# Shaping a minibinder for an Orc1/cdc6 family protein

How does a binder cover nonpolar side chains that lie among acidic ones? That is the problem at this largely helical site on an Orc1/cdc6 family replication initiation protein from Natronoarchaeaceae. Burying hydrocarbon is generally favorable, but taking water from a carboxylate is costly unless a polar partner replaces it.

Target sequence: MSDVTERLTLLALVCLADQGETPAHAEKVSATCRTQLVDASVDPTDKAVVRRLKRLADTEYVDQTRIDDQSPVGKGNPAYRLAVDVETALEPFVTERQIAKVVESIESDGS

Starting 92-residue minibinder: SEEEEEEIEELYAEIEALIEELRRKVGKRKSPHKRVLKKIKRLVKDTFKIYKLLAKKVSKKMKKVVAKIFKNQFKPMLEILKRFLKKILRRQ

In silico complex, binder last:
């Protein structure tokens, strides 16, 4: 969950879930990253997004559907969805505890 | 909601003002404090940037959820920084 592409991929799934468009195939997730979440100088390739989706699917955050997932499109291709609610999915993006640790390091550093 | 969005914007502005006050009080002392405050500023800015990105893209119902999550992040950040400022002022 530490690299920019993986973070964008997870955020794309949040947006797609909100839009009622999950489970989603990797192409849709990649397009969402590119068209809706372009904020950084990162433009991930489809291959890079697929790699992150597979990695996320090994966590508690994302489920993968393989066989006859959704009949409309991409039959036989993996589709991905959030396995947790949005609040849980966004936990990796909250930095309050990191700030507390950084402040504590100043207080103990003494110099 | 619009009320929660305004609250988050105000919290962020207050946090940024506090960080700048801290940077000024730390001054030329150096070295680990200055670098730490720069890191804190970046973390706060990145958190707010993620909030703004999501709030712009999601539905009204989801925007309320996102706002609650990030408000619960910014409030403790502000309190942490207020306590830190008090400790620095105690030395002055």

All structures and outcomes here are computed rather than measured, with each effect judged by comparing predicted interfaces. Every step makes substitutions in the parent sequence, the best binder design up to that point.

## The helical faces and connecting loop

Step 1. What does His33Arg do in binder helix 2?

Result: Predicted binding is reduced. Histidine rests against target Ile106, whereas arginine cannot be placed reliably, so the structural cause is uncertain.

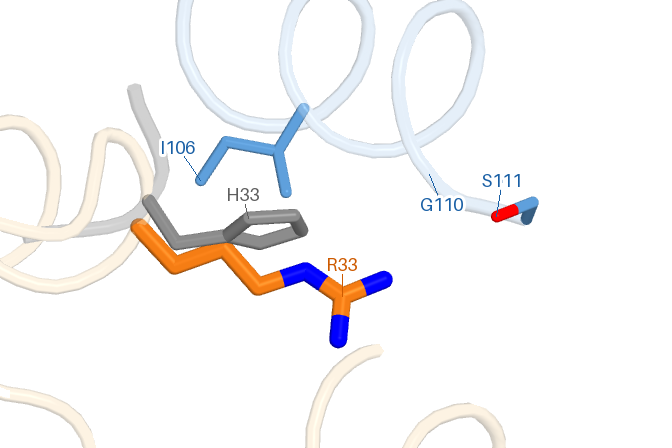
His33Arg near target Ile106, Gly110 and Ser111, with the old side chain gray, the new one orange and target residues blue. These views use one predicted model apiece and draw its polar contacts as dashes; the description keeps to bonds found in a majority of the models.

Step 2. How does Val65Ile in helix 3 fare?

Result: Predicted binding is essentially unchanged, and valine stays. Valine has no stable target contact, and isoleucine only grazes target Val86, probably burying little more surface.

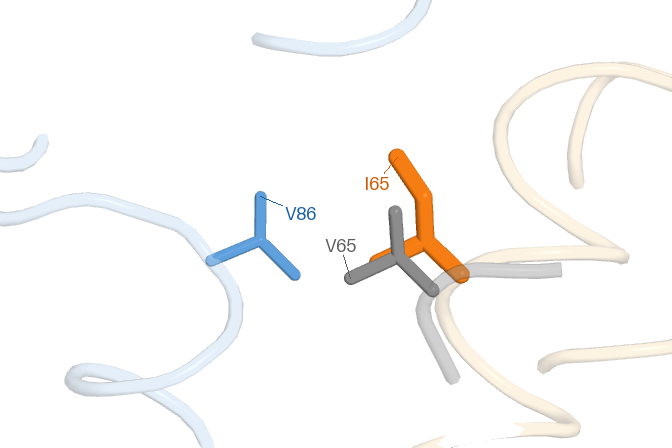
Val65Ile beside target Val86.

Step 3. What follows from Gln73His in helix 3?

Result: The variant is expected to bind about as well, so glutamine stays. Histidine keeps glutamine's contact with target Val94 and also reaches Glu96, to no evident benefit.

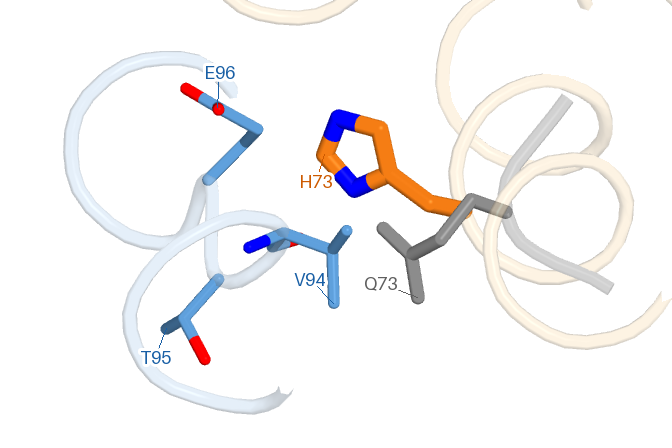
Gln73His with target Val94, Thr95 and Glu96.

Step 4. What does Val58Leu do in the loop between these helices?

Result: The design is predicted to bind more tightly and becomes the parent sequence. Valine only brushes target Asp18, while leucine lies against both Cys15 and Asp18. Its longer reach seems to outweigh the loss of binder Lys57's hydrogen bond to the target Gln36 backbone.

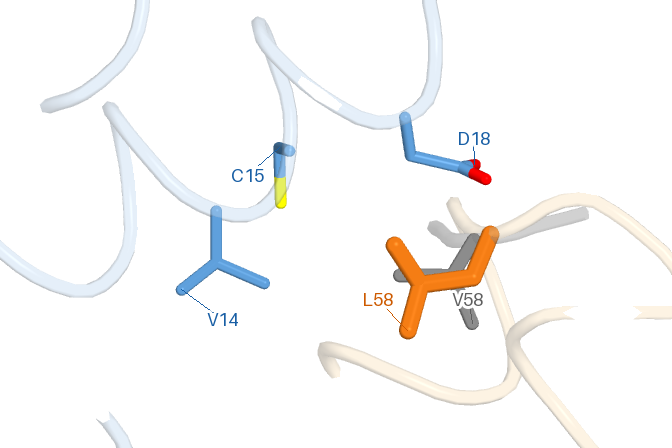
Val58Leu with target Val14, Cys15 and Asp18.

## Along helices 2 and 3

Step 5. Does Arg91Tyr, at the end of helix 3, matter?

Result: Predicted binding is about the same, and arginine remains. Neither side chain holds a contact with the target, which probably explains the indifference.

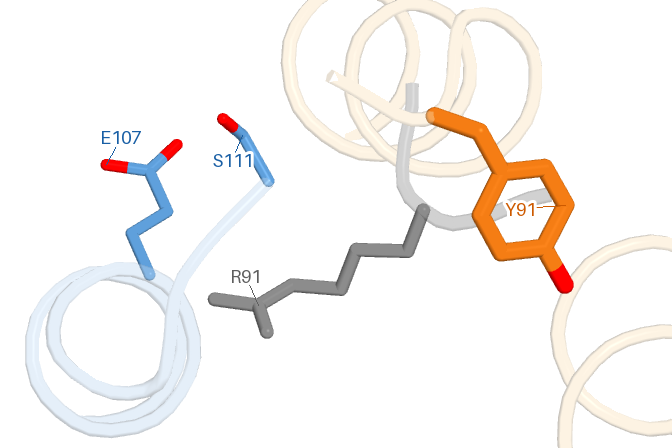
Arg91Tyr with target Glu107 and Ser111.

Step 6. What happens with Thr47Lys in helix 2?

Result: This is expected to be a weaker binder. Threonine hydrogen-bonds to target Thr95; lysine instead bonds to the target Phe93 backbone and lies against Val94 and Glu96. Binder Leu43, Pro76 and Met77 lose contact with target Gln98, Glu96 and Thr95, respectively. Despite gains elsewhere, the long side chain appears to disturb its neighbors.

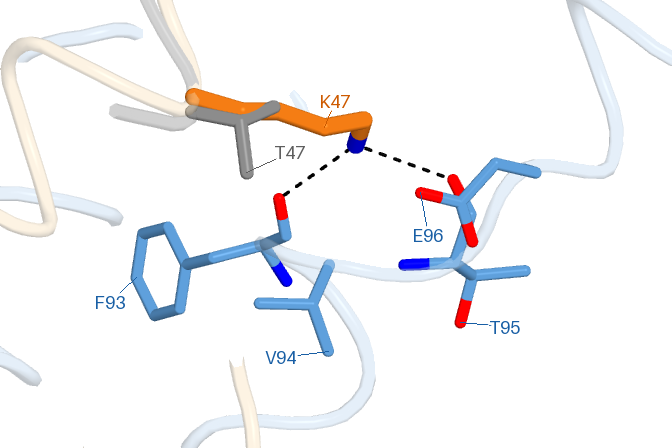
Thr47Lys with target Phe93, Val94, Thr95 and Glu96.

Step 7. What happens with Val36Lys in the same helix?

Result: Predicted binding is greatly improved, and Lys36 joins the parent sequence. Lysine preserves valine's packing against target Val102 and Ile106, adding a hydrogen bond to Ser105 and a salt bridge to Asp109. It probably suits this boundary because its hydrocarbon stem covers nonpolar surface while its charged tip reaches polar partners. Nearby, binder His33 gains contact with target Asp109, and binder Leu37 with target Ile106.

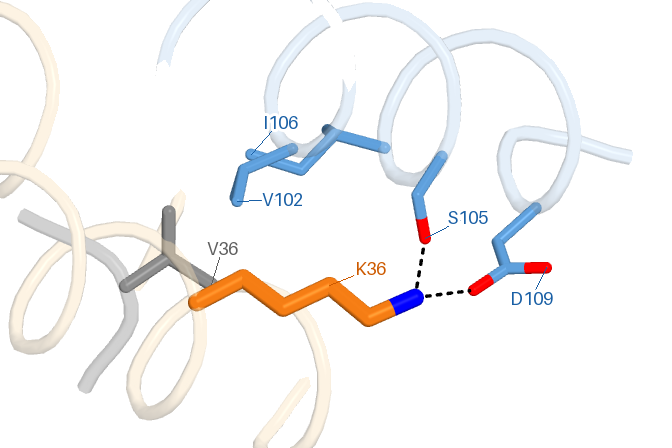
Val36Lys with target Val102, Ser105, Ile106 and Asp109.

Step 8. How does Lys39Trp, a turn further along, fare?

Result: The variant is predicted to bind more weakly. Either residue touches target Val102, but with tryptophan the salt bridge from binder Lys36 to target Asp109 disappears, a plausible cause.

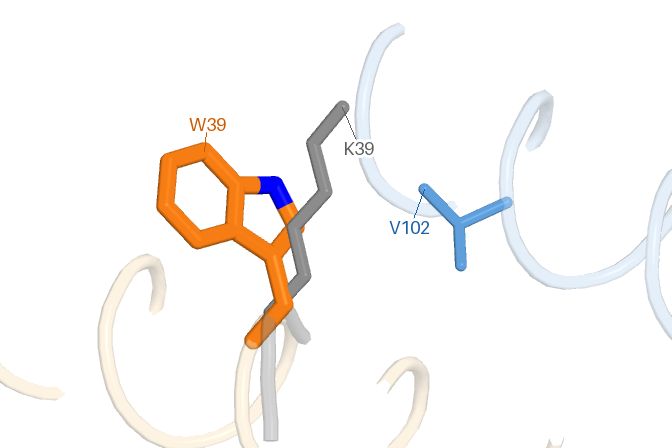
Lys39Trp beside target Val102.

Step 9. What is the effect of Ile80Val in helix 3?

Result: Predicted binding is reduced. Isoleucine spans target Glu96, Ala100 and Val103, while valine reaches only Val103, apparently too short to fill the space.

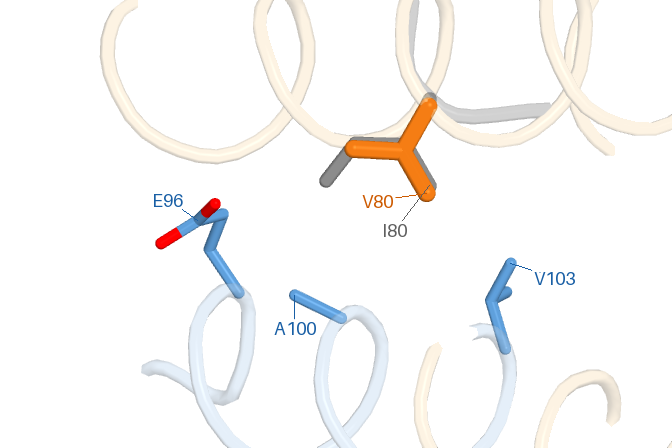
Ile80Val with target Glu96, Ala100 and Val103.

Step 10. What about Ile69Leu, also in helix 3?

Result: A weaker binder is expected. The side chain's contact shifts from target Glu87 to Leu90. Binder Ile80 loses target Glu96, although binder Lys87 gains packing against target Glu107. Since leucine and isoleucine are isomers, shape probably matters here.

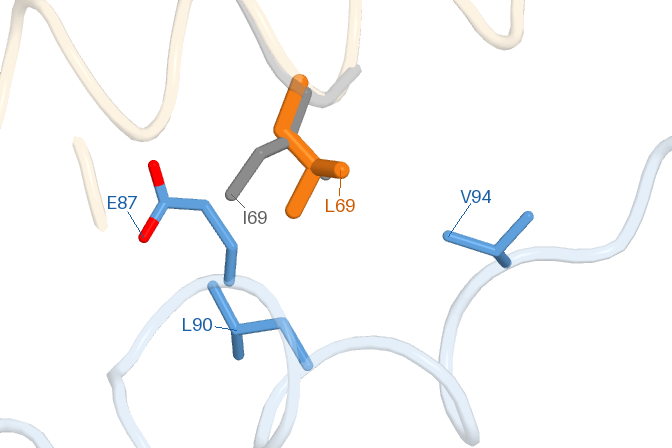
Ile69Leu with target Glu87, Leu90 and Val94.

## The loop's flanks and the wider helical surface

Step 11. What does Lys57Asn do at the end of helix 2?

Result: Predicted binding is improved, and Asn57 is carried forward. Both residues lie against target Gln36, but asparagine also restores the hydrogen bond to its backbone that was lost in step 4. The short amide seems well placed for it.

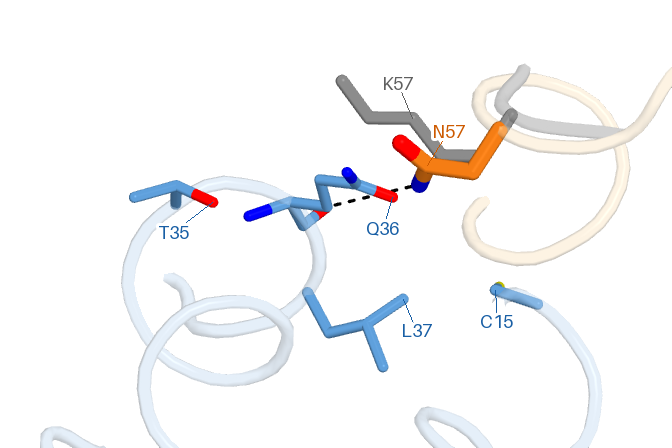
Lys57Asn with target Cys15, Thr35, Gln36 and Leu37.

Step 12. How do Ile50Thr and Lys56Arg in helix 2 combine with Gln73Ser in helix 3?

Result: The design is expected to be a stronger binder, and all three enter the parent sequence. Thr50 keeps isoleucine's contacts with target Leu11 and Phe93, and position 56 has no lasting target contact before or after. Ser73 still touches target Val94, but replaces glutamine's hydrogen bonds to the target Thr95 and Glu96 backbone with a bond to Glu96. Binder Val66 and Phe70 newly meet target Leu90 and Val94, respectively. No single substitution can take the credit.

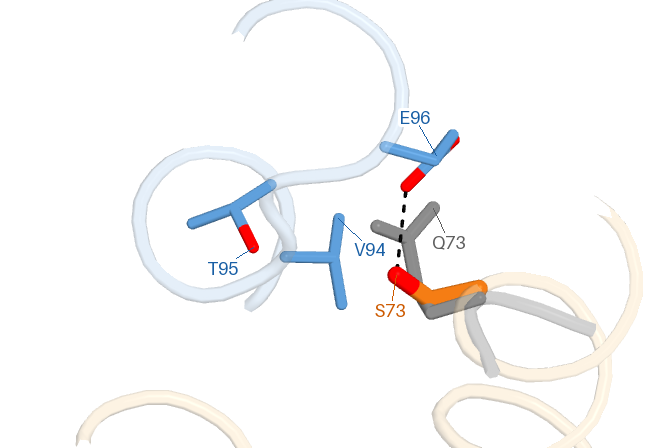
Gln73Ser with target Val94, Thr95 and Glu96.

Step 13. What comes of His33Tyr and Asn57Gln in helix 2 with Leu81Phe in helix 3?

Result: Predicted binding is sharply reduced. Tyr33 retains target Ile106 but trades Asp109 for Gly110. Binder Gln57 preserves asparagine's contacts, while Phe81 loses leucine's faint touch on target Val103. Binder Leu37, Lys39 and Leu43 all lose some packing, suggesting that helix 2 sits less well, though the substitution responsible is unknown.

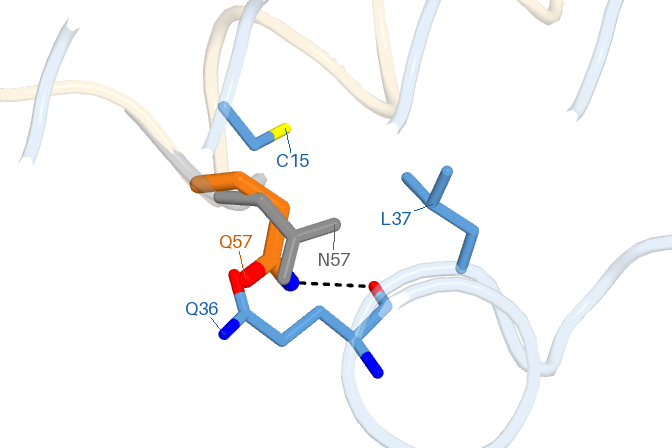
Asn57Gln with target Cys15, Gln36 and Leu37.

Step 14. What does Met62Tyr do early in helix 3?

Result: The variant is predicted to bind far more weakly. Both side chains meet target Asp18 and Val86. Binder His33 loses target Asp109 and binder Val66 loses target Leu90, while binder Lys49 gains a salt bridge to target Asp39. A rigid ring may fit less well than flexible methionine, but the contacts do not explain so large a drop.

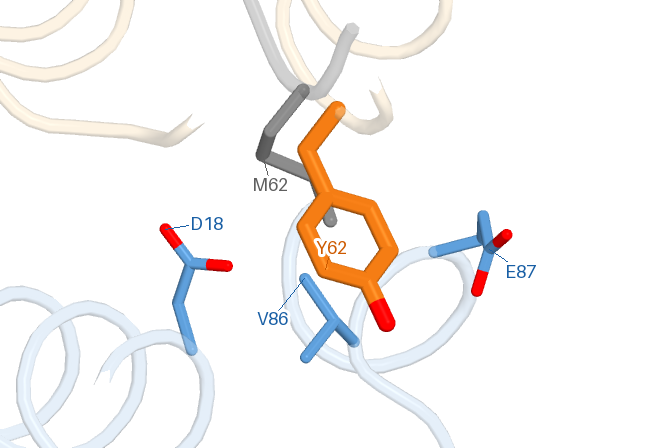
Met62Tyr with target Asp18, Val86 and Glu87.

Step 15. How do Ile69Leu, Leu81Ala and Phe84Lys fare together in helix 3?

Result: A much weaker binder is expected. Leu69 keeps target Leu90 but exchanges Glu87 for Val94, and binder Ala81 loses the light contact with target Val103. Lys84 retains target Val103 and Ile106 but not Glu107. Binder Lys39 and Leu43 also lose packing. A charge in place of a ring on this nonpolar patch may be costly, but Ile69Leu was already unfavorable alone, so the blame cannot be apportioned.

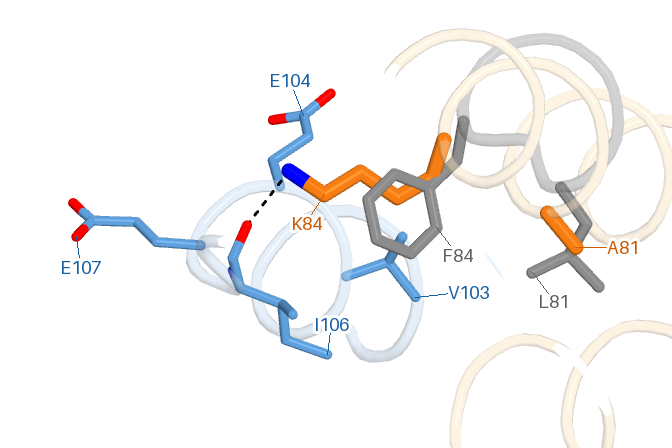
Phe84Lys and Leu81Ala with target Val103, Glu104, Ile106 and Glu107.

Step 16. What is the effect of Asn57Asp in helix 2?

Result: Predicted binding falls steeply. Aspartate loses the hydrogen bond to the target Gln36 backbone and only skims target Gln36 and Leu37. Binder Leu37, Ile40 and Leu54 lose contacts too. Although similar in size to asparagine, aspartate lacks a side-chain hydrogen-bond donor and brings negative charge to an acidic target; both differences probably contribute.

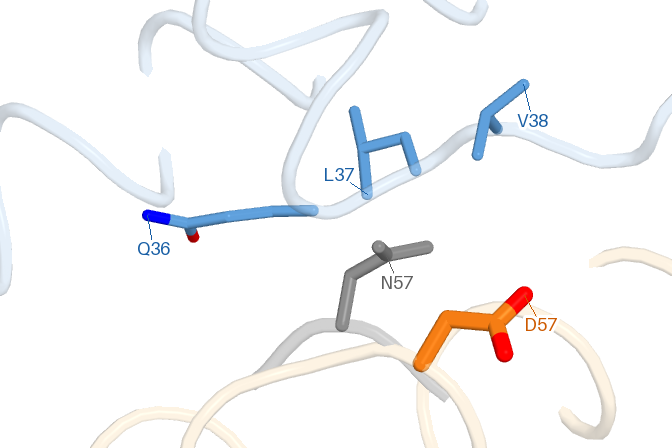
Asn57Asp with target Gln36, Leu37 and Val38, the old binder superimposed on the new pose.

Step 17. What does Ile80Thr do in helix 3?

Result: The design is predicted to bind much more weakly. Isoleucine covers target Ala100 and Val103, whereas threonine makes no stable target contact. As with valine, the result suggests that this position needs enough nonpolar bulk to reach the target helix.

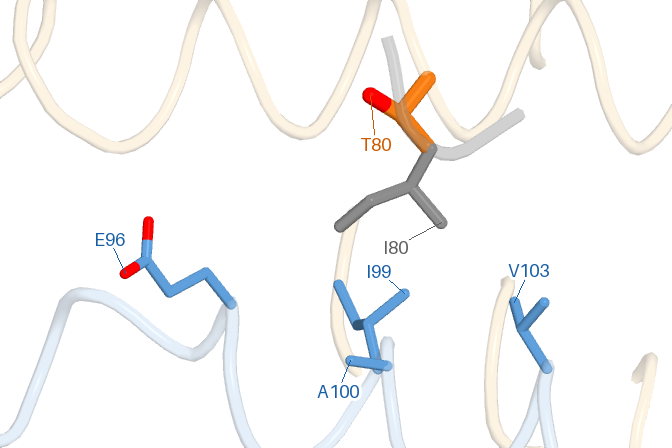
Ile80Thr with target Glu96, Ile99, Ala100 and Val103.

## The whole interface

The best design is the parent sequence from step 12, carrying Val36Lys, Ile50Thr, Lys56Arg, Lys57Asn, Val58Leu and Gln73Ser. It is expected to be a far stronger binder than the starting design, and its interface is predicted with confidence.

Final sequence: SEEEEEEIEELYAEIEALIEELRRKVGKRKSPHKRKLKKIKRLVKDTFKTYKLLARNLSKKMKKVVAKIFKNSFKPMLEILKRFLKKILRRQ

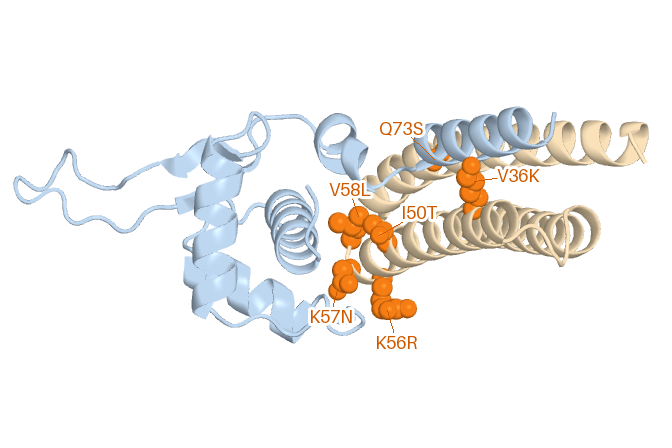
The final complex, with the target pale blue, the binder pale orange and side chains that differ from the start as orange spheres.

The predictions favor a nonpolar binder face with well-placed polar partners. Binder Ile40, Leu43, Met77, Ile80 and Phe84 cover the target helix bearing Ile99, Val102, Val103 and Ile106, while binder Leu54, Val66 and Ile69 gather around target Leu90. Among the side chains compared, the preferred ones are isoleucine at binder positions 69 and 80, leucine at 58 and methionine at 62.

For polar contacts, the predictions favor lysine at 36 reaching target Ser105 and Asp109, threonine at 47 bonding to target Thr95, and a neutral amide, asparagine, at 57 bonding to the target Gln36 backbone. Binder Thr50, Arg56 and Ser73 are supported only as a group.

The predictions argue against shrinking binder position 80, putting an acid at 57, placing bulky rings at 39 or 62, and introducing long cationic side chains at 33 or 47. Even on this acidic target, added positive charge is favored only where it finds a partner while preserving the neighboring packing.